Q: What surface of the target does the binder cover?

A: The target is a bacterial chemoreceptor zinc-binding domain-containing protein, possibly just one domain of it. The surface is mostly helical, with an adjoining loop, and mixes positively charged side chains with hydrophobic ones. Every structure and binding outcome here comes from computation rather than measurement.

Q: The target sequence is: MLHSEEIKNTIGAHGIWKQRLRRAIESGNGDFTVDKIKVDHQCDFGKWLHSLSSDEKNSPHWHNIQQLHAKFHIEAARLFELATQGKQQEALDAMLIGGDFARLSGQLTMAMVKWKSTIT

The starting design, a 92-residue minibinder, is: DEEFSEEEEEEFEKLLERLRKYEPGSRYKILEAVKDDDGEKVQLLAQIVVDGLNDPYFIDDFFKLLKKASKKQRKKLKKVFKDFLEEEEKEQ

Predicted structure:
């Protein structure tokens, strides 16, 4: 059963994951690789999203969020790849408002808020 | 088009400091207050307040975007932040 507390906690996990990525890009270190970042079901948000029941996955909200989350991870991987190529400042600048990373993150979080509003 | 003064910047800094006292789960009410707003800029600023308040990198980004916002947009955000704070402080 989908609970609003799960959605709230999952949005928090998304924020923590973004901070970890920024630090990894900035330092060139961490437990990230381009291939691991591309796999959207390996982060806590993705694990939660894919752990839901078949009934919950039939929701248009789930499908929209799944697509946004996958696109977000593709963009995150692109930024991390820039950092591995020695273009750390370009990657950091691309995380700022106005870039696709920030846009996809905002769309994902707003979609989660909208889904939360339909529960109970 | 509208001036963004050091006084207004300080006002926002104080509001953000008060907002930091509440967990992200509570701050999502701010996103609901602006979800029907016509301006993407207001929604992006609210997004940073929800999950970026504890990262100076994103707070710097917040003020850069806020300086580009219209006076109407900044007034909207101040009202949304103040309303959230008043409601949460009453529930204390």

Where does it sit at the outset?

A: The predictions cannot place it reliably, so it has no dependable contacts.

Q: Can you help me understand how Lys35Leu with Gln43Ile affects the binder's recognition of the target?

A: Predicted recognition suffers. The mutations replace polar side chains with hydrophobic ones, in a loop and in helix 3. Such groups generally pay off when buried, but neither version has a reliable pose to show whether they are. The starting design stays.

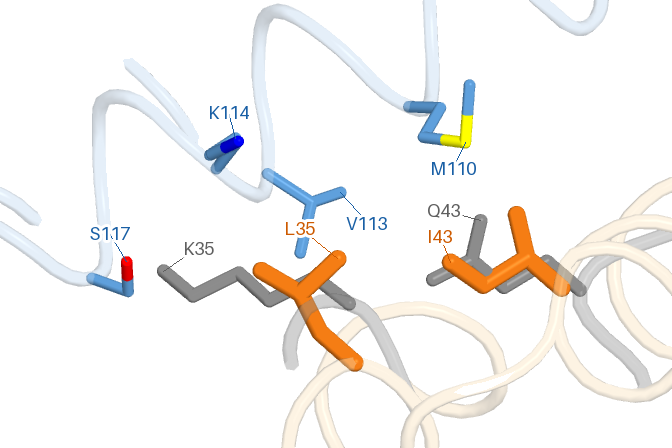
Lys35Leu and Gln43Ile near the target's Met110, Val113 and Lys114, with the old binder laid onto the new pose, old side chains gray, new ones orange and target residues blue. Here and below, any dashes link polar atoms that lie close in one sampled model; the text follows the consensus of the predictions, so the two can differ.

Q: True or false: compared with the starting design, Lys35Asp with Asp51Ala changes binding very little.

A: False; predicted binding deteriorates. One mutation reverses a loop charge, and the other strips a carboxylate from helix 3. The binder's placement remains uncertain, so contacts cannot explain the decline. Both are dropped.

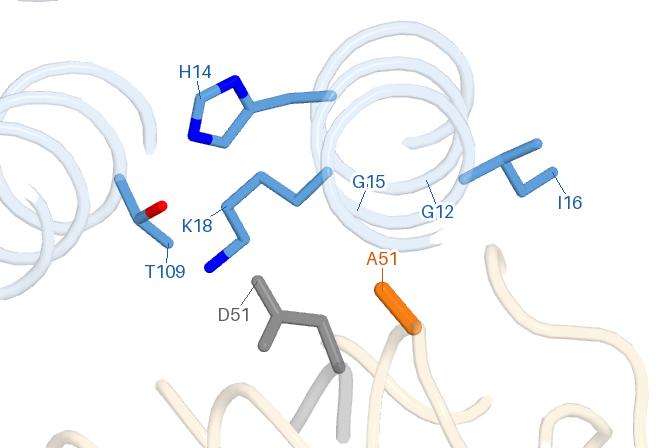
Asp51Ala with the target's His14, Gly15, Lys18 and Thr109.

Q: How would Asp55Pro change engagement with the target?

A: It weakens predicted engagement. Proline removes a negative charge and restricts the backbone of the loop before helix 4. Either could matter, but there is still no trustworthy pose, and Asp55 stays.

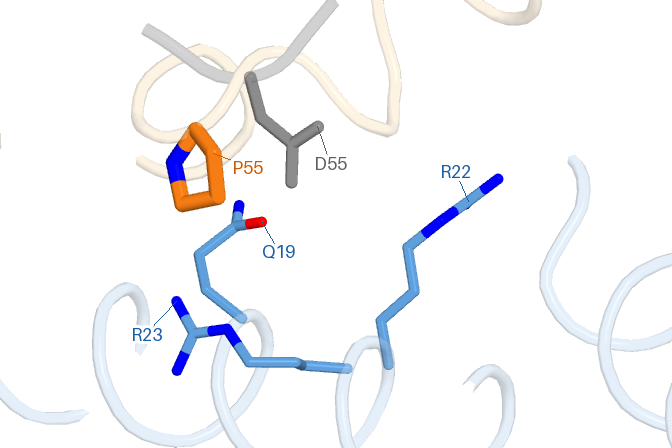
Asp55Pro with the target's Gln19, Arg22 and Arg23.

Q: What is the expected outcome of Gln47Tyr with Tyr57Ile, relative to the starting design?

A: Binding is likely impaired. Helix 3 gains a bulky aromatic ring, while helix 4 trades one for a branched aliphatic group. The binder again finds no clear position, leaving the cause open. Neither mutation is kept.

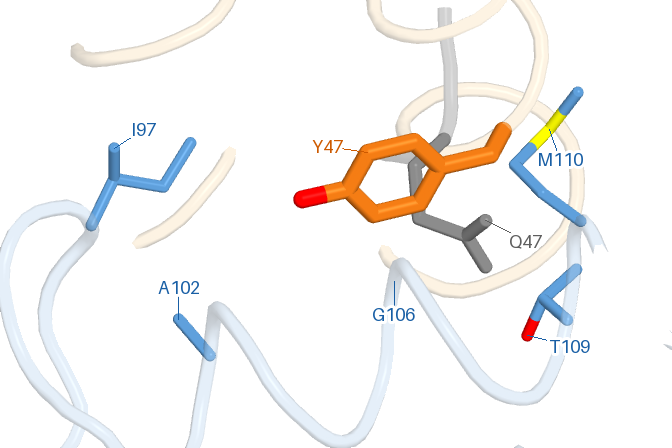
Gln47Tyr with the target's Ile97, Gly106, Thr109 and Met110.

Q: What is Gln47Asn with Tyr57Phe likely to do to binding?

A: Likely enhance it greatly, and the binder now has a well-defined pose. Its Asn47, a carbon shorter than glutamine, lies against the target's Gly106 and hydrogen-bonds to Thr109. Its Phe57, lacking tyrosine's hydroxyl, nestles against the target's Arg22, Leu92, Met95 and Leu96.

A short amide plausibly suits the close approach that glycine allows, and a plain ring suits a largely hydrophobic patch. Neither mutation can take the credit alone. Both carry forward in the best design so far.

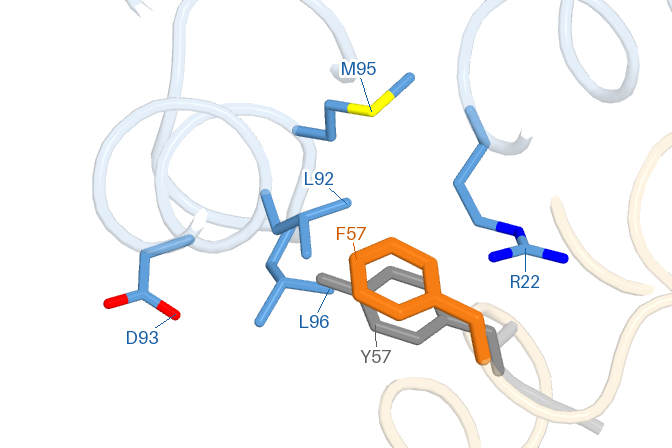
Tyr57Phe with the target's Arg22, Leu92, Met95 and Leu96.

Q: Is Glu23Leu with Leu65Val harmful or helpful?

A: Very harmful, the predictions suggest. The binder's Glu23, in a loop, has no consistent target contact, but its Leu65 in helix 4 rests on the target's Ile97. After the mutations, the pose becomes uncertain. Valine is shorter and less comfortable in helices, so it may not preserve that packing, though losing the glutamate could also contribute. Both are discarded.

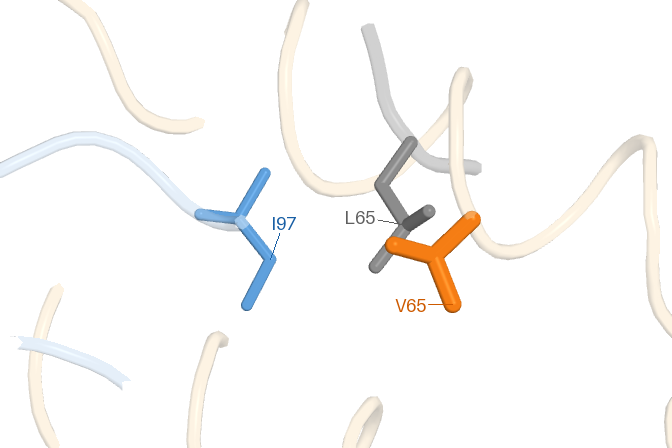
Leu65Val with the target's Ile97.

Q: How do Gly25Leu and Leu44Met together affect recognition?

A: Predicted recognition suffers badly. The binder's loop residue Gly25 just grazes the target's Lys8, Ile11 and Gly12, while Leu44 in helix 3 packs against the target's Ile97. The new design has no reliable placement. Leucine may crowd the loop, or flexible methionine may fit less snugly against Ile97. The best design so far stands.

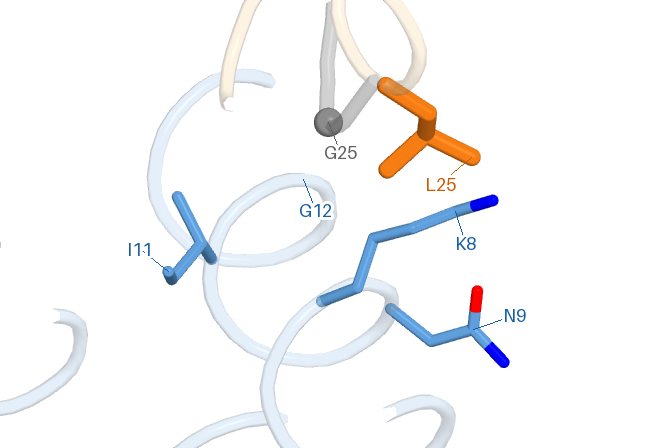
Gly25Leu with the target's Lys8, Ile11 and Gly12.

Q: True or false: compared with the best design so far, Asp61Gln changes binding very little.

A: False; binding is predicted to deteriorate. The binder's Asp61, in helix 4, sits against the target's loop residues Leu96 and Ile97 and hydrogen-bonds to the backbone of Ile97. Glutamine keeps these interactions, so the contacts do not account for the loss. A shorter, charged side chain may simply hold that geometry better. Asp61 stays.

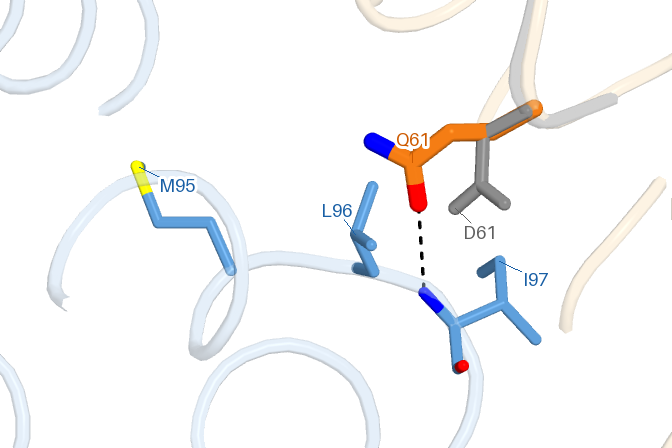
Asp61Gln with the target's Met95, Leu96 and Ile97.

Q: How would Glu23Val with Phe57Leu change engagement?

A: The pair sharply weakens modelled engagement, and the binder no longer settles in one place. Its Glu23 has no regular partner to lose, whereas Phe57 covers the target's Arg22, Leu92, Met95 and Leu96. Leucine is hydrophobic too, but may be too small to replace the broad, flat ring. The loop mutation could share the blame, and neither is kept.

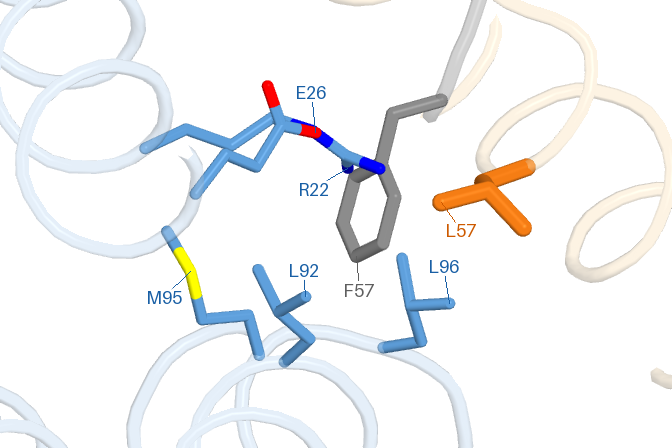
Phe57Leu with the target's Arg22, Leu92, Met95 and Leu96.

Q: What outcome is expected for Gly25Ser with Leu44Val?

A: Binding is likely much impaired relative to the best design so far, and the pose is lost. Serine is a small addition where the binder skims the target's Lys8, Ile11 and Gly12, but that loop may need glycine's backbone freedom. Valine at 44 may also fall short of the target's Ile97. These positions again change together, so their effects cannot be separated. Gly25 and Leu44 remain.

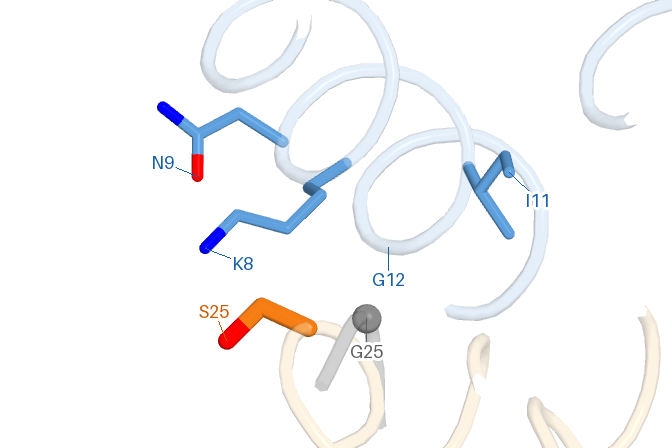
Gly25Ser with the target's Lys8, Ile11 and Gly12.

Q: What is Phe58Gln likely to do?

A: Likely diminish binding greatly. The binder's Phe58, in helix 4, packs against the target's Arg22, and with glutamine the complex becomes ill-defined. An aromatic face can lie along an arginine and attract its positive charge, which a flexible amide probably cannot reproduce. The mutation is dropped.

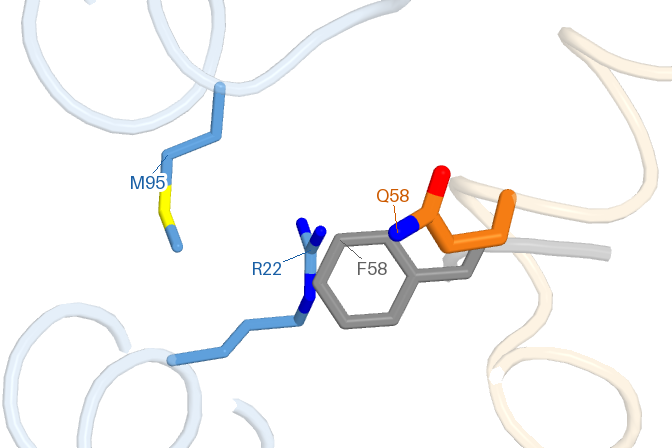
Phe58Gln with the target's Arg22 and Met95.

Q: Is Phe58Glu harmful or helpful?

A: Very harmful, according to the model. Glutamate could in principle pair with the target's Arg22, yet the ring's packing gives way to no dependable pose at all. Together with the glutamine result, this suggests that the position needs a large nonpolar surface more than a complementary charge. Phe58 stays.

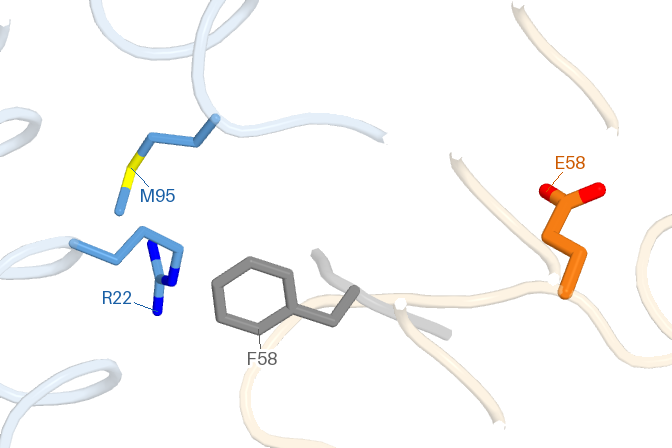
Phe58Glu with the target's Arg22 and Met95, the variant laid onto the earlier design's pose.

Q: What effect does Glu32Met with Asp55Glu have on recognition?

A: Predicted recognition suffers severely. The binder's Glu32, in helix 2, touches the target's Val113 and forms a salt bridge with Lys116. Its Asp55 lies against the target's Gln19 and forms a salt bridge with Arg22. With the mutations, the placement is unclear. Methionine cannot make an ion pair, and glutamate may push its charge too far out. Both are set aside.

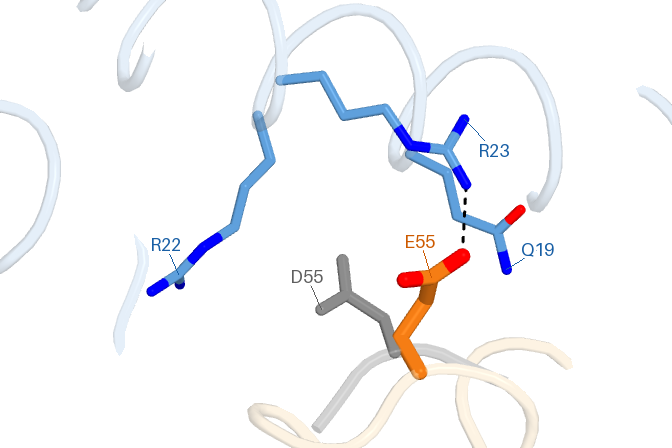
Asp55Glu with the target's Gln19, Arg22 and Arg23.

Q: True or false: Asp55Glu with Leu65Met changes binding very little.

A: False; predicted binding deteriorates steeply, again without a reliable pose. Both mutations are conservative, but they alter the side chains meeting the target's Arg22 and Ile97. Length and shape may therefore matter as well as chemical class. Asp55Glu is common to this design and the previous one, which makes it suspect without isolating it. Neither mutation carries forward.

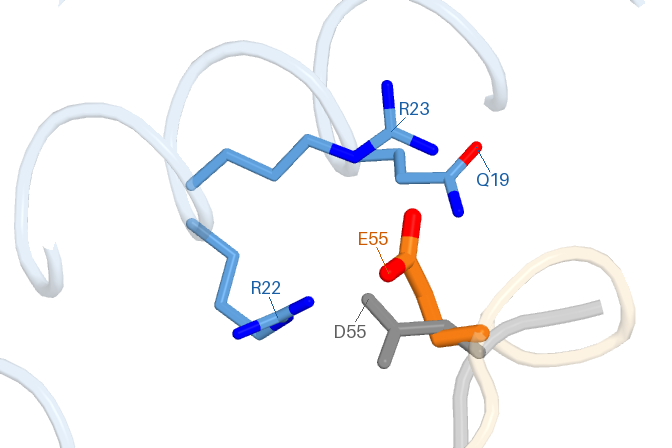
Asp55Glu with the target's Gln19, Arg22 and Arg23, the variant laid onto the earlier design's pose.

Q: How would Glu23Gly change engagement?

A: It weakens predicted engagement. Neither side of this exchange shows a steady target contact, but the interface shifts elsewhere. The binder's Asp36 gains a salt bridge to the target's Lys114, while its Tyr28 loses packing with the target's Ile7 and its Asn47 loses the hydrogen bond to the target's Thr109. Removing the glutamate may change how the loop positions the binder. Glu23 stays.

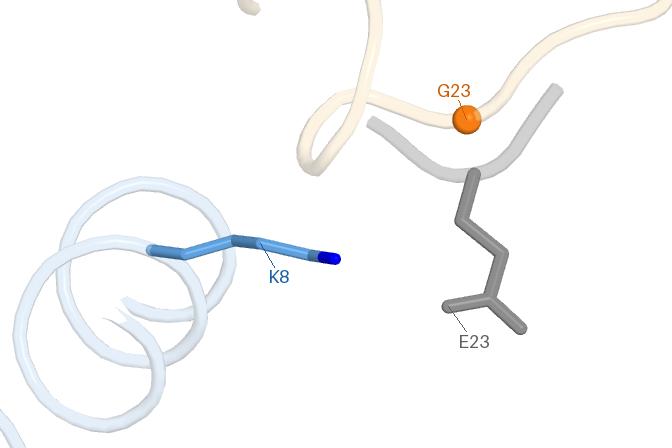
Glu23Gly with the target's Lys8.

Q: What is the expected outcome of Arg27His?

A: Binding is likely improved relative to the best design so far. Position 27, in helix 2, makes no lasting target contact as either arginine or histidine. Elsewhere, the binder's Ser26 now packs against the target's Lys8, and its Asp51 meets the target's His14 and hydrogen-bonds to Ser105.

The benefit appears indirect: a smaller, mostly neutral side chain may let the binder seat more closely on this positively charged surface. His27 joins Asn47 and Phe57 in the best design so far.

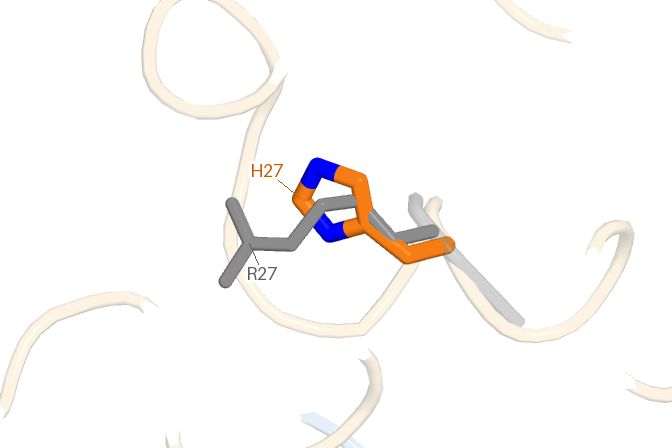
Arg27His, with no target residue close enough to be drawn.

Q: What is Asp61Val likely to do to binding?

A: Likely diminish it a great deal. Valine still touches the target's Leu96, but loses both the packing with Ile97 and the hydrogen bond to its backbone. Farther away, the binder's Ser26 and Asp51 lose their packing against the target's Lys8 and His14, respectively, and its Asn54 loses a backbone hydrogen bond to the target's Gln19.

Despite its hydrophobic neighbours, position 61 seems to need a polar group to hold the target's backbone. That fits the milder decline with glutamine, which preserves the bond. Asp61 stays.

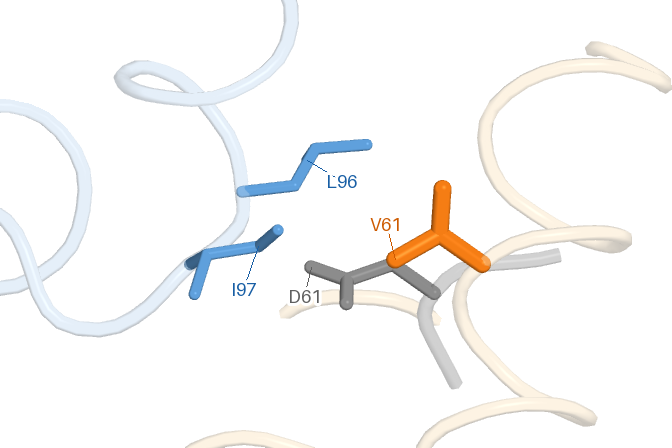
Asp61Val with the target's Leu96 and Ile97.

Q: Is Asp55Asn with Asp61Phe harmful or helpful?

A: Very harmful in the predictions, with no stable placement left. Asparagine keeps aspartate's size at 55 but lacks the charge for a salt bridge with the target's Arg22. Phenylalanine at 61 adds bulk and cannot supply the side-chain hydrogen bond to the target's Ile97 backbone. Either loss could be responsible, and both aspartates remain.

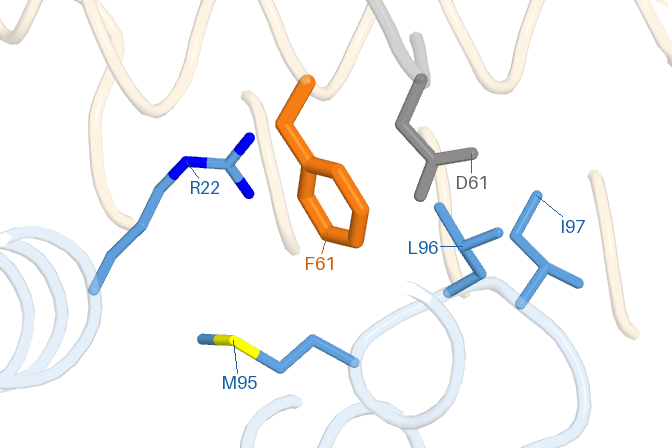
Asp61Phe with the target's Arg22, Met95, Leu96 and Ile97.

Q: How does Glu23Pro with Phe57Leu affect recognition?

A: Predicted recognition suffers greatly, and the pose is unresolved. In the best design so far, the binder's Glu23 now forms a salt bridge with the target's Lys8. Proline removes that charge and stiffens the loop, while leucine again takes the ring away from the target's Arg22, Leu92, Met95 and Leu96. Since Phe57Leu always comes with a mutation at 23, its own cost is uncertain. Both are dropped.

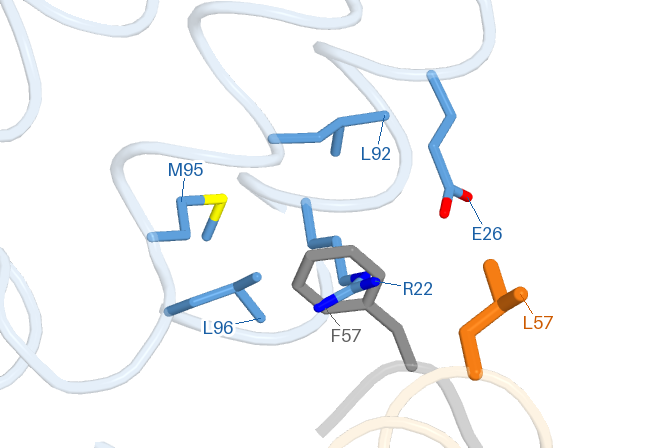
Phe57Leu with the target's Arg22, Leu92, Met95 and Leu96.

Q: Which design is best overall?

A: The one carrying Arg27His, Gln47Asn and Tyr57Phe. It has a well-defined modelled interface and is predicted to bind far better than the start.

Its sequence is: DEEFSEEEEEEFEKLLERLRKYEPGSHYKILEAVKDDDGEKVQLLANIVVDGLNDPFFIDDFFKLLKKASKKQRKKLKKVFKDFLEEEEKEQ

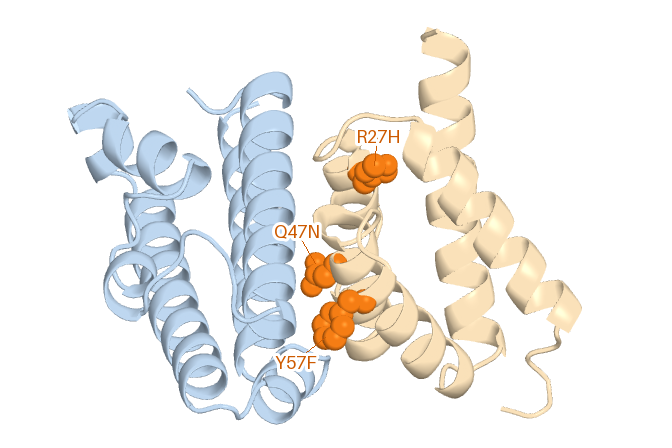
The whole final complex, with the target pale blue, the binder pale orange and the side chains that differ from the start as orange spheres.

Q: What does this target want from a binder?

A: The predictions favor aromatic rings at binder positions 57 and 58, with Phe57 on the target's Leu92, Met95, Leu96 and Arg22, and Phe58 against its Lys18 and Arg22. The binder's Ile48 and Leu65 supply aliphatic packing around the target's Ile97. In helix 2, Tyr28 and Leu31 cover a patch that includes the target's Ile7, Met110 and Val113, although these two residues and Ile48 are never varied.

They also favor acids facing the target's positive charges: binder Glu23 to Lys8, Glu32 to Lys116, Asp51 to Lys18 and Asp55 to Arg22. Short polar side chains suit the binder's Asn47, which bonds to the target's Thr109, and Asp61, which bonds to its Ile97 backbone. Histidine is preferred to arginine at binder position 27, apparently indirectly.

The clearest things to avoid are polar replacements for Phe58, valine or glutamine at 61, and glycine at 23. Paired mutations also caution against shrinking Phe57, lengthening or neutralising Asp55, and replacing Gly25, Leu44 or Leu65. On this surface, the predictions often penalise even a chemically similar side chain.